The binder covers a helical surface on a Bacteroidota cAMP-binding domain, of the kind found in CRP or in regulatory subunits of cAMP-dependent protein kinases. This surface mixes hydrophobic side chains with asparagines and charged residues.

Target sequence: MKNTEETQNSAFEFFKTYINSKVTISDSDFEKIREVGKIKKLRKKQYLLQEGDLWQHYAFVCSGCLRTYTVDEKSAEHIIKFSIENWWAGDREALLNITPSKYNIDALEESILIMIKREDMDNLFIAIPEFLSMINNLINRTYIAAQNRVNDAMTFSTEERYNQFIQKFPDIFNRVPLHMIASYLGVSAERLSRIRSLSAKK

Starting minibinder: SKEEIKEEIKRKFKEKMKDYVKKNLGDLEGFNSYFVKQVQKSIKEARKKGLSQEDLRELISFFMRQYDFTKAQLEAARKLAKKKK

Co-folded model of the target and the binder:
């Protein structure tokens, strides 16, 4: 069991490595980020965000796996996103518009996040232009990924999309139950189970 | 007043975003660099005019909403250019 200081140091070193893989910032600029970053530990099934709550944070995943989902009027869960190490979690629309979120975010396993309040993040953008640039690039990639997901749903078969998911997200495939992958792909778990079973015969 | 200063900075920033879209149809890569530069210029102006850190954060929030909006406009323009080919 790691103590709190070891967990903080490990999480911030992981975050520093991520940032430096995207942009170049000075050690003094990283210390500004460390000063406002807060460690958030989530137990399995613990909520980060519940539908109806305001979301005024940025959250970076240092370890673990989260899902973002909606619940319809029949209580069915619809997964729109997974977030693992080196990914971010949250609701950007709720963040920018200061509106209640329509999403739930919970942990699928024990998770460690770095949380930065929106106000502190805005101060970092003012002080560190490269950090703003990094976040903008993330926003752009997220937008492109969402467009590709819609296009893939119209272009590829369920089997092709499942195989693409396995290839693109091998680290998620083994960490989540099949029915959640099915929810993410927008197909029934039964259909996906059949596809996996048929593939295994070869 | 401080509110008038903030609104003028927001208006000028929005105009610069519109101008970028007109001149650079579909160029999303160059936009990130341009946006960051305009944010820096706007923050410098705001500080010279005596706006508080809270005022600066309000401006950043506005600029980030403009980023998403302008990005969507540039992508729409890029798709239209592709359809002509």

The 85-residue binder meets the target with its second and third helices. Every target residue discussed here is numbered 92 or higher, so lower numbers always belong to the binder. All structures and binding outcomes below are computed rather than measured. Each mutant is made from, and compared with, the best design so far, called the baseline.

Problem: Are R57->H, R65->Q and Y67->T, all in helix 3, together expected to be affinity-enhancing or affinity-reducing?

Solution: They are expected to be neither, so the starting design remains the baseline. H57 still lies against target E119 and D122 but loses the hydrogen bond to N123. Q65 preserves the contacts with target L96 and adds a hydrogen bond to N97. T67 hydrogen-bonds to target N136 but gives up the tyrosine's reach to I139 and N140. New packing by binder L28 and F35 may help offset the losses.

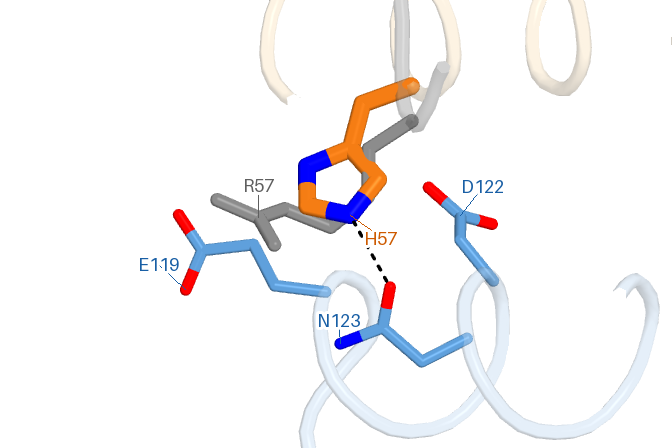
R57->H is shown with the old side chain in gray, the new one in orange, and target E119, D122 and N123 in blue. Here and below, any dashes link polar atoms that lie close in one sampled model; a bond that most other predictions lack is treated as absent in the text.

Problem: Is predicted binding worse or better with I60->M, A72->V and E75->V in helix 3?

Solution: Better, and this mutant becomes the baseline. M60 keeps the isoleucine's contacts with target D122, F125 and I126, and its longer side chain also reaches L132. V72 rests against target Y143, which alanine only grazes, while V75 replaces a charged neighbor of that ring with a nonpolar one. Binder R57 and R65 lose hydrogen bonds, but F35, M64 and D68 gain packing. Fuller hydrophobic contact plausibly explains the gain, though no single mutation can take the credit.

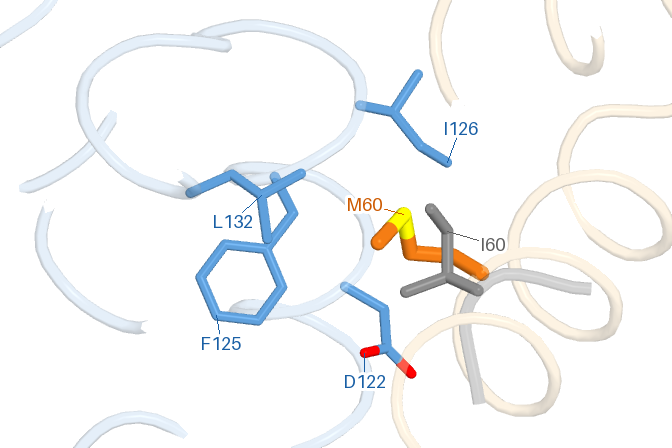
I60->M is shown with target D122, F125, I126 and L132.

Problem: If L28->E and R47->Q went into helix 2 and D68->P into helix 3, would the modelled complex be more or less stable?

Solution: Less stable, and the baseline stays. E28 loses the leucine's contact with target N140, while Q47 gives up only a faint touch on I126. P68 removes the salt bridge to target R92 and may distort the helix, since proline lacks a backbone amide hydrogen. Neighboring binder Y67 also loses its hydrogen bond to the backbone of target N136. These effects cannot be separated here.

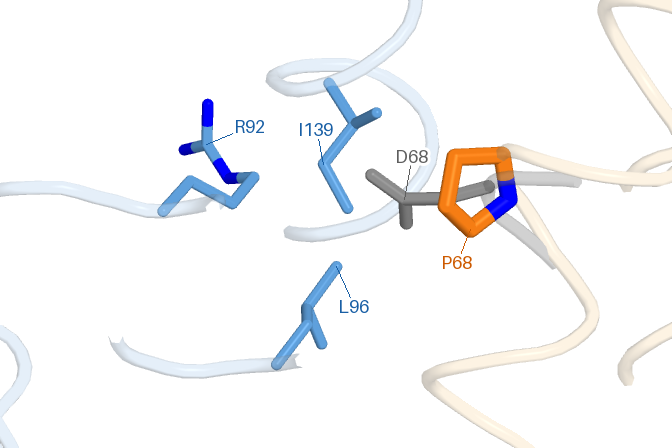
D68->P is shown with target R92, L96 and I139.

Problem: Is S61->G in helix 3 expected to enhance or reduce affinity?

Solution: It is expected to do neither, and serine stays. Glycine loses the hydrogen bond to target R118, while binder R57 and R65 regain theirs to N123 and the L96 backbone. The serine's bond therefore seems dispensable, or easily compensated.

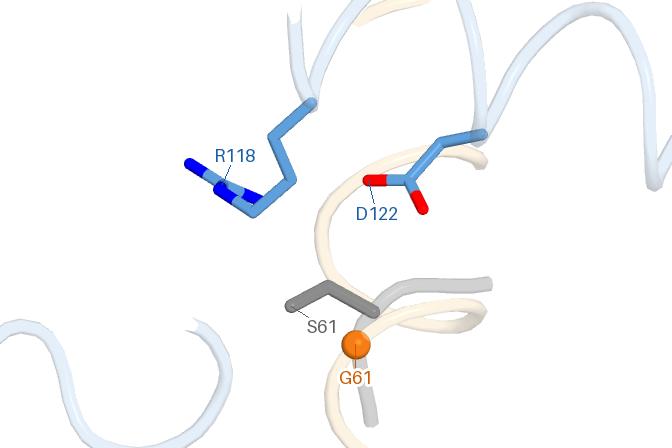
S61->G is shown with target R118 and D122.

Problem: Is binding predicted to be worse or better with R65->E in helix 3?

Solution: Neither; it is about unchanged, and the baseline holds. Arginine leans on target L96, whereas glutamate hardly reaches it. Tolerance of both lighter contact and reversed charge suggests that this side chain contributes little.

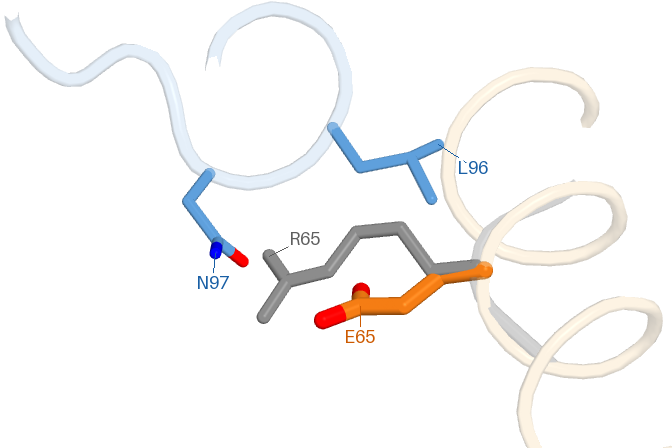
R65->E is shown with target L96 and N97.

Problem: With F35->L and R47->A in helix 2 and R65->P in helix 3, would the computed complex be more or less stable?

Solution: Far less stable, so the mutant is dropped. In the baseline, F35 contacts target L132, R65 contacts L96 and R47 brushes I126. The mutant has no reliably predicted placement, so its contacts cannot explain the result. Because position 65 accepts glutamine and glutamate, helix disruption by proline is a reasonable suspect, but losing the F35 ring may also matter.

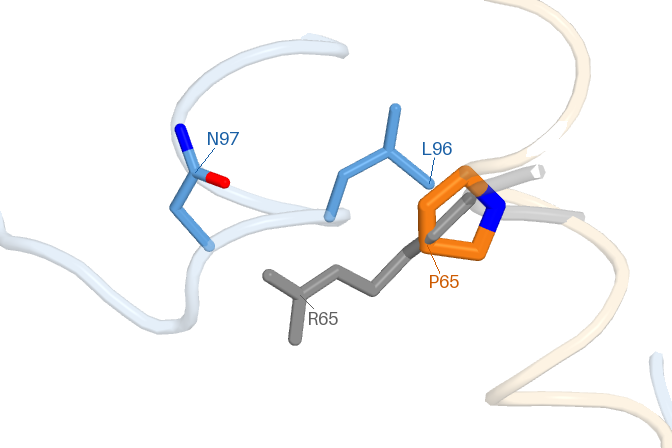
R65->P is shown with target L96 and N97.

Problem: Should we expect L56->Y, R57->I and Y67->D in helix 3 to enhance or reduce affinity?

Solution: They are expected to reduce it, and none is kept. Y56, like leucine, only skims target I126, and I57 keeps contact with N123 but loses E119. D67 abandons the tyrosine's contacts with target N136, I139 and N140 for a salt bridge to R92, while binder D68 loses its own bridge to that arginine. The mutant thus appears to sacrifice packing merely to relocate a salt bridge. Since the earlier T67 mutant holds level, losing tyrosine may not be the whole explanation.

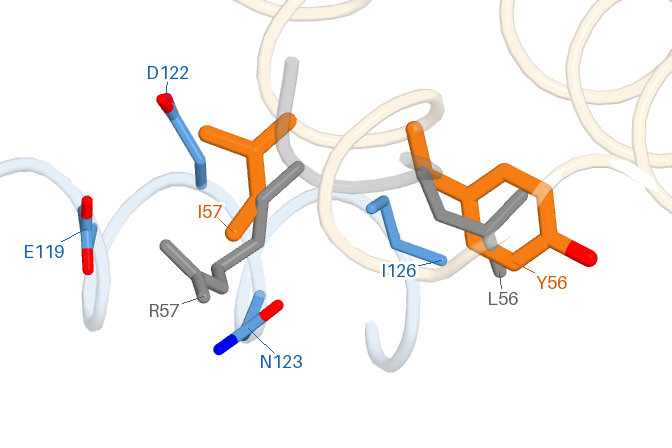
R57->I and L56->Y are shown with target E119, D122, N123 and I126.

Problem: Is modelled binding worse or better with F35->Y in helix 2?

Solution: Neither, so phenylalanine remains. Tyrosine preserves the packing against target L132 and also meets N136. Either aromatic ring seems to fit, with no evident benefit from the hydroxyl.

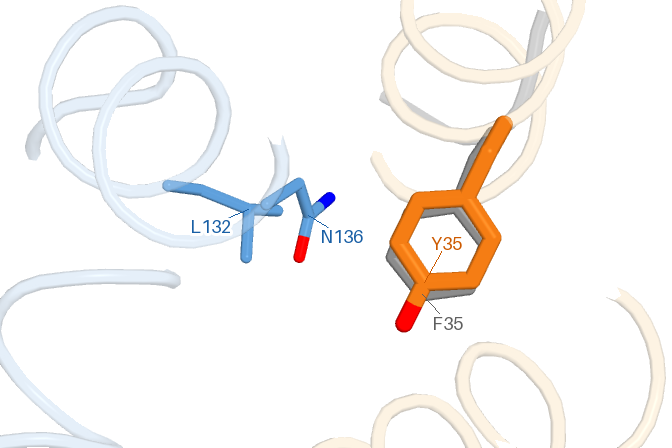
F35->Y is shown with target L132 and N136.

Problem: If the binder took F35->T in helix 2 with M60->Q and D68->P in helix 3, would the predicted complex be more or less stable?

Solution: Far less stable, and the baseline stands. The binder sits differently on the target. T35 loses target L132, Q60 holds none of the methionine's partners, and P68 trades the R92 salt bridge for glancing contact with S133 and N137. Making hydrophobic positions polar while putting proline in a helix probably undermines several parts of the interface at once.

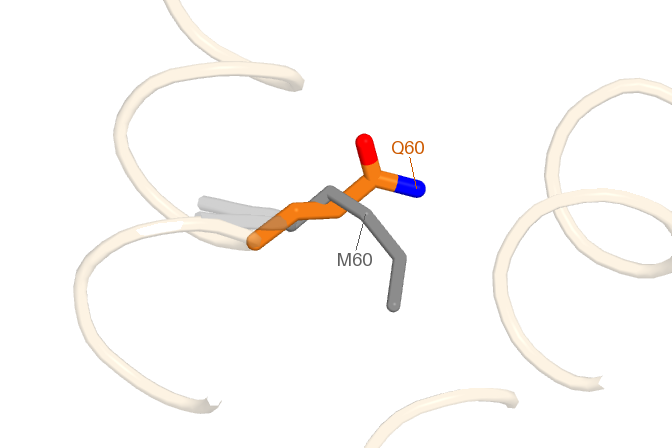
M60->Q is shown with the old binder laid onto the new pose and no target residue close enough to draw.

Problem: Are N32->S, F35->L and V36->F in helix 2 expected to be affinity-enhancing or affinity-reducing?

Solution: They are expected to be strongly reducing, and are discarded. In the baseline, N32 hydrogen-bonds to target N137 and N140, F35 meets L132, and V36 nestles against P129, L132 and S133. No trustworthy arrangement emerges for the mutant, so any explanation is tentative. Serine may be too short and phenylalanine too bulky. F35->L has now appeared in two heavy losses, but never alone.

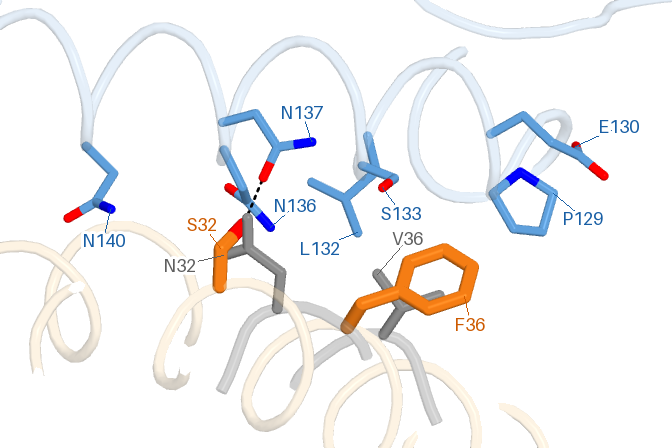
V36->F and N32->S are shown with target P129, L132, S133, N136, N137 and N140.

Problem: Does L28->M in helix 2 make predicted binding worse or better?

Solution: Neither, and leucine is retained. Methionine touches target N140 more lightly, while binder F35 picks up contact with N136. Close packing between position 28 and N140 seems unnecessary.

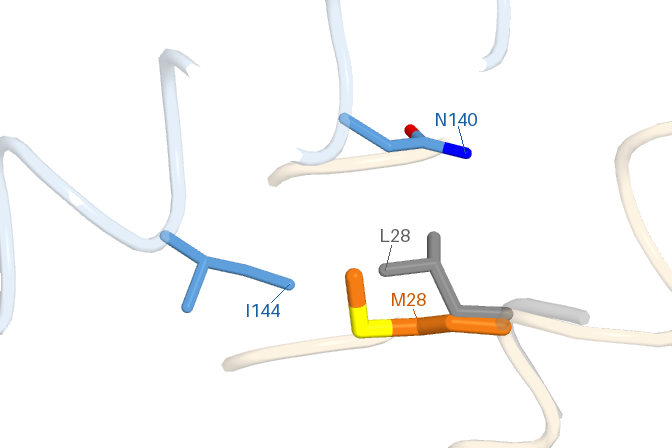
L28->M is shown with target N140 and I144.

Problem: If K71->L went into helix 3, would the modelled complex be more or less stable?

Solution: More stable, and this mutant becomes the baseline. Both side chains lie against target I139, N140 and Y143, so the contacts alone do not explain the gain. Leucine probably suits the isoleucine and aromatic ring because it covers them without drawing a charge out of water. Here the benefit belongs to a single mutation.

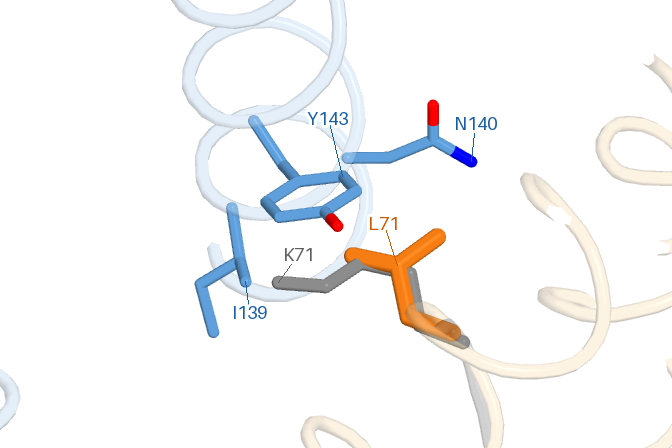
K71->L is shown with target I139, N140 and Y143.

Problem: Is R57->H on its own expected to enhance or reduce affinity?

Solution: It is expected to do neither, so arginine stays. Histidine keeps this helix 3 position against target E119 and D122 and adds a hydrogen bond to D122. Elsewhere, binder Q40 gains a bond to the backbone of target I126, while M60 loses L132 and M64 exchanges F125 for L96. The gains and losses appear to cancel.

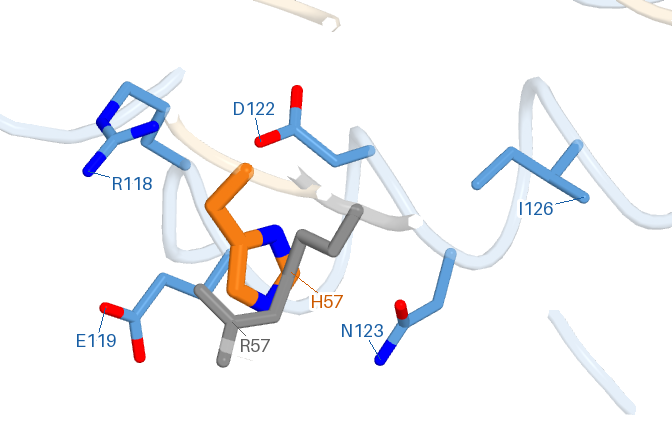
R57->H is shown with target R118, E119, D122, N123 and I126.

Problem: Is computed binding worse or better with L28->G in helix 2 plus D68->N and L71->K in helix 3?

Solution: Worse, and the baseline is unchanged. G28 loses the packing against target I144, and N68 replaces the salt bridge to R92 with a hydrogen bond. K71 bonds to target N140 but no longer covers I139 or Y143. Undoing the favorable K71->L probably accounts for some of the loss, and the other mutations may add to it.

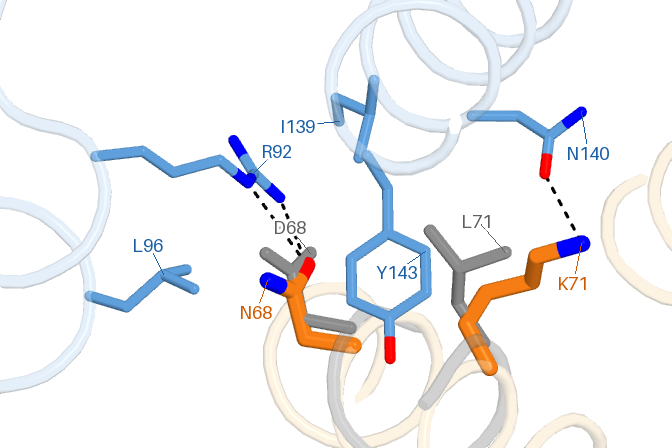
D68->N and L71->K are shown with target R92, L96, I139, N140 and Y143.

Problem: Would V36->I in helix 2, with Q53->V and R57->E in helix 3, make the predicted complex more or less stable?

Solution: Far less stable, so these mutations are left behind. The binder shifts, and none of the new side chains keeps a steady hold on the target. Position 36 loses target L132 and S133, position 53 its hydrogen bond to N123, and position 57 both E119 and D122. Glutamate may be repelled by that acidic pair, valine cannot replace the glutamine's bond, and isoleucine may crowd its site, but no one cause is isolated.

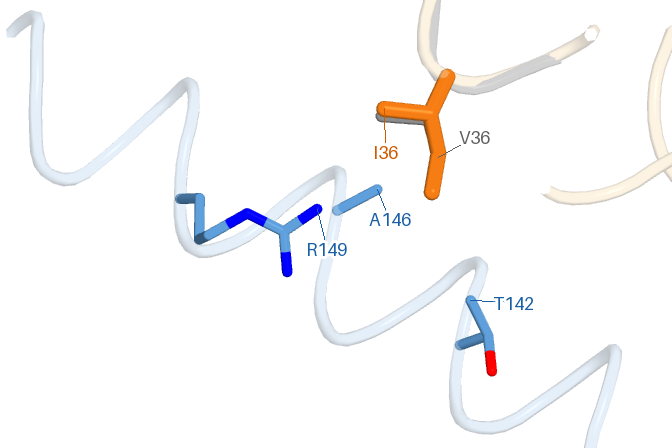
V36->I is shown with the old binder laid onto the new pose, near target T142, A146 and R149.

The best design overall carries I60->M, K71->L, A72->V and E75->V. It is predicted to bind better than the start, and its interface is modelled with confidence.

Final sequence: SKEEIKEEIKRKFKEKMKDYVKKNLGDLEGFNSYFVKQVQKSIKEARKKGLSQEDLRELMSFFMRQYDFTLVQLVAARKLAKKKK

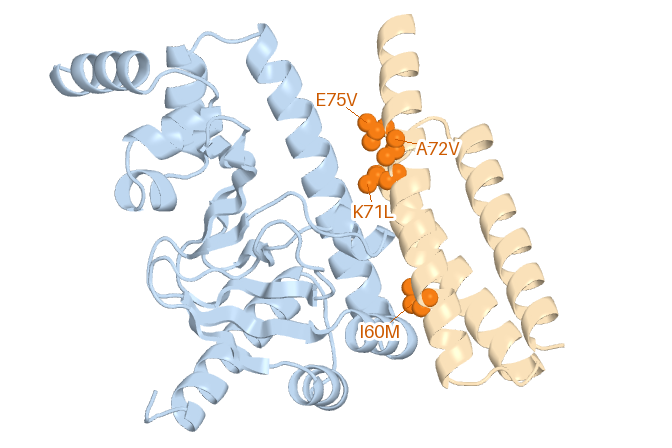
The final complex has the target in pale blue, the binder in pale orange, and side chains that differ from the start as orange spheres.

Against this target, the predictions favor nonpolar coverage of two patches. Binder M60 and M64, with F35, V36, V39 and I43, cover target F125, I126 and L132; position 35 accepts either phenylalanine or tyrosine. Binder L71, V72 and V75 gather around target Y143, and leucine over lysine at 71 is the best isolated preference.

Around these patches, the favored design keeps an acidic D68 against target R92, the amides N32 and Q53 bonded to N137 and N123, and Y67 against N136 and I139. Position 57 accepts arginine or histidine, while 61 tolerates glycine and 65 glutamate. With the caution that these warnings come from combined mutations, the predictions argue against proline in helix 3, polar replacements in the hydrophobic patches, smaller side chains at 35, larger ones at 36, and acidic residues at 57 or 67.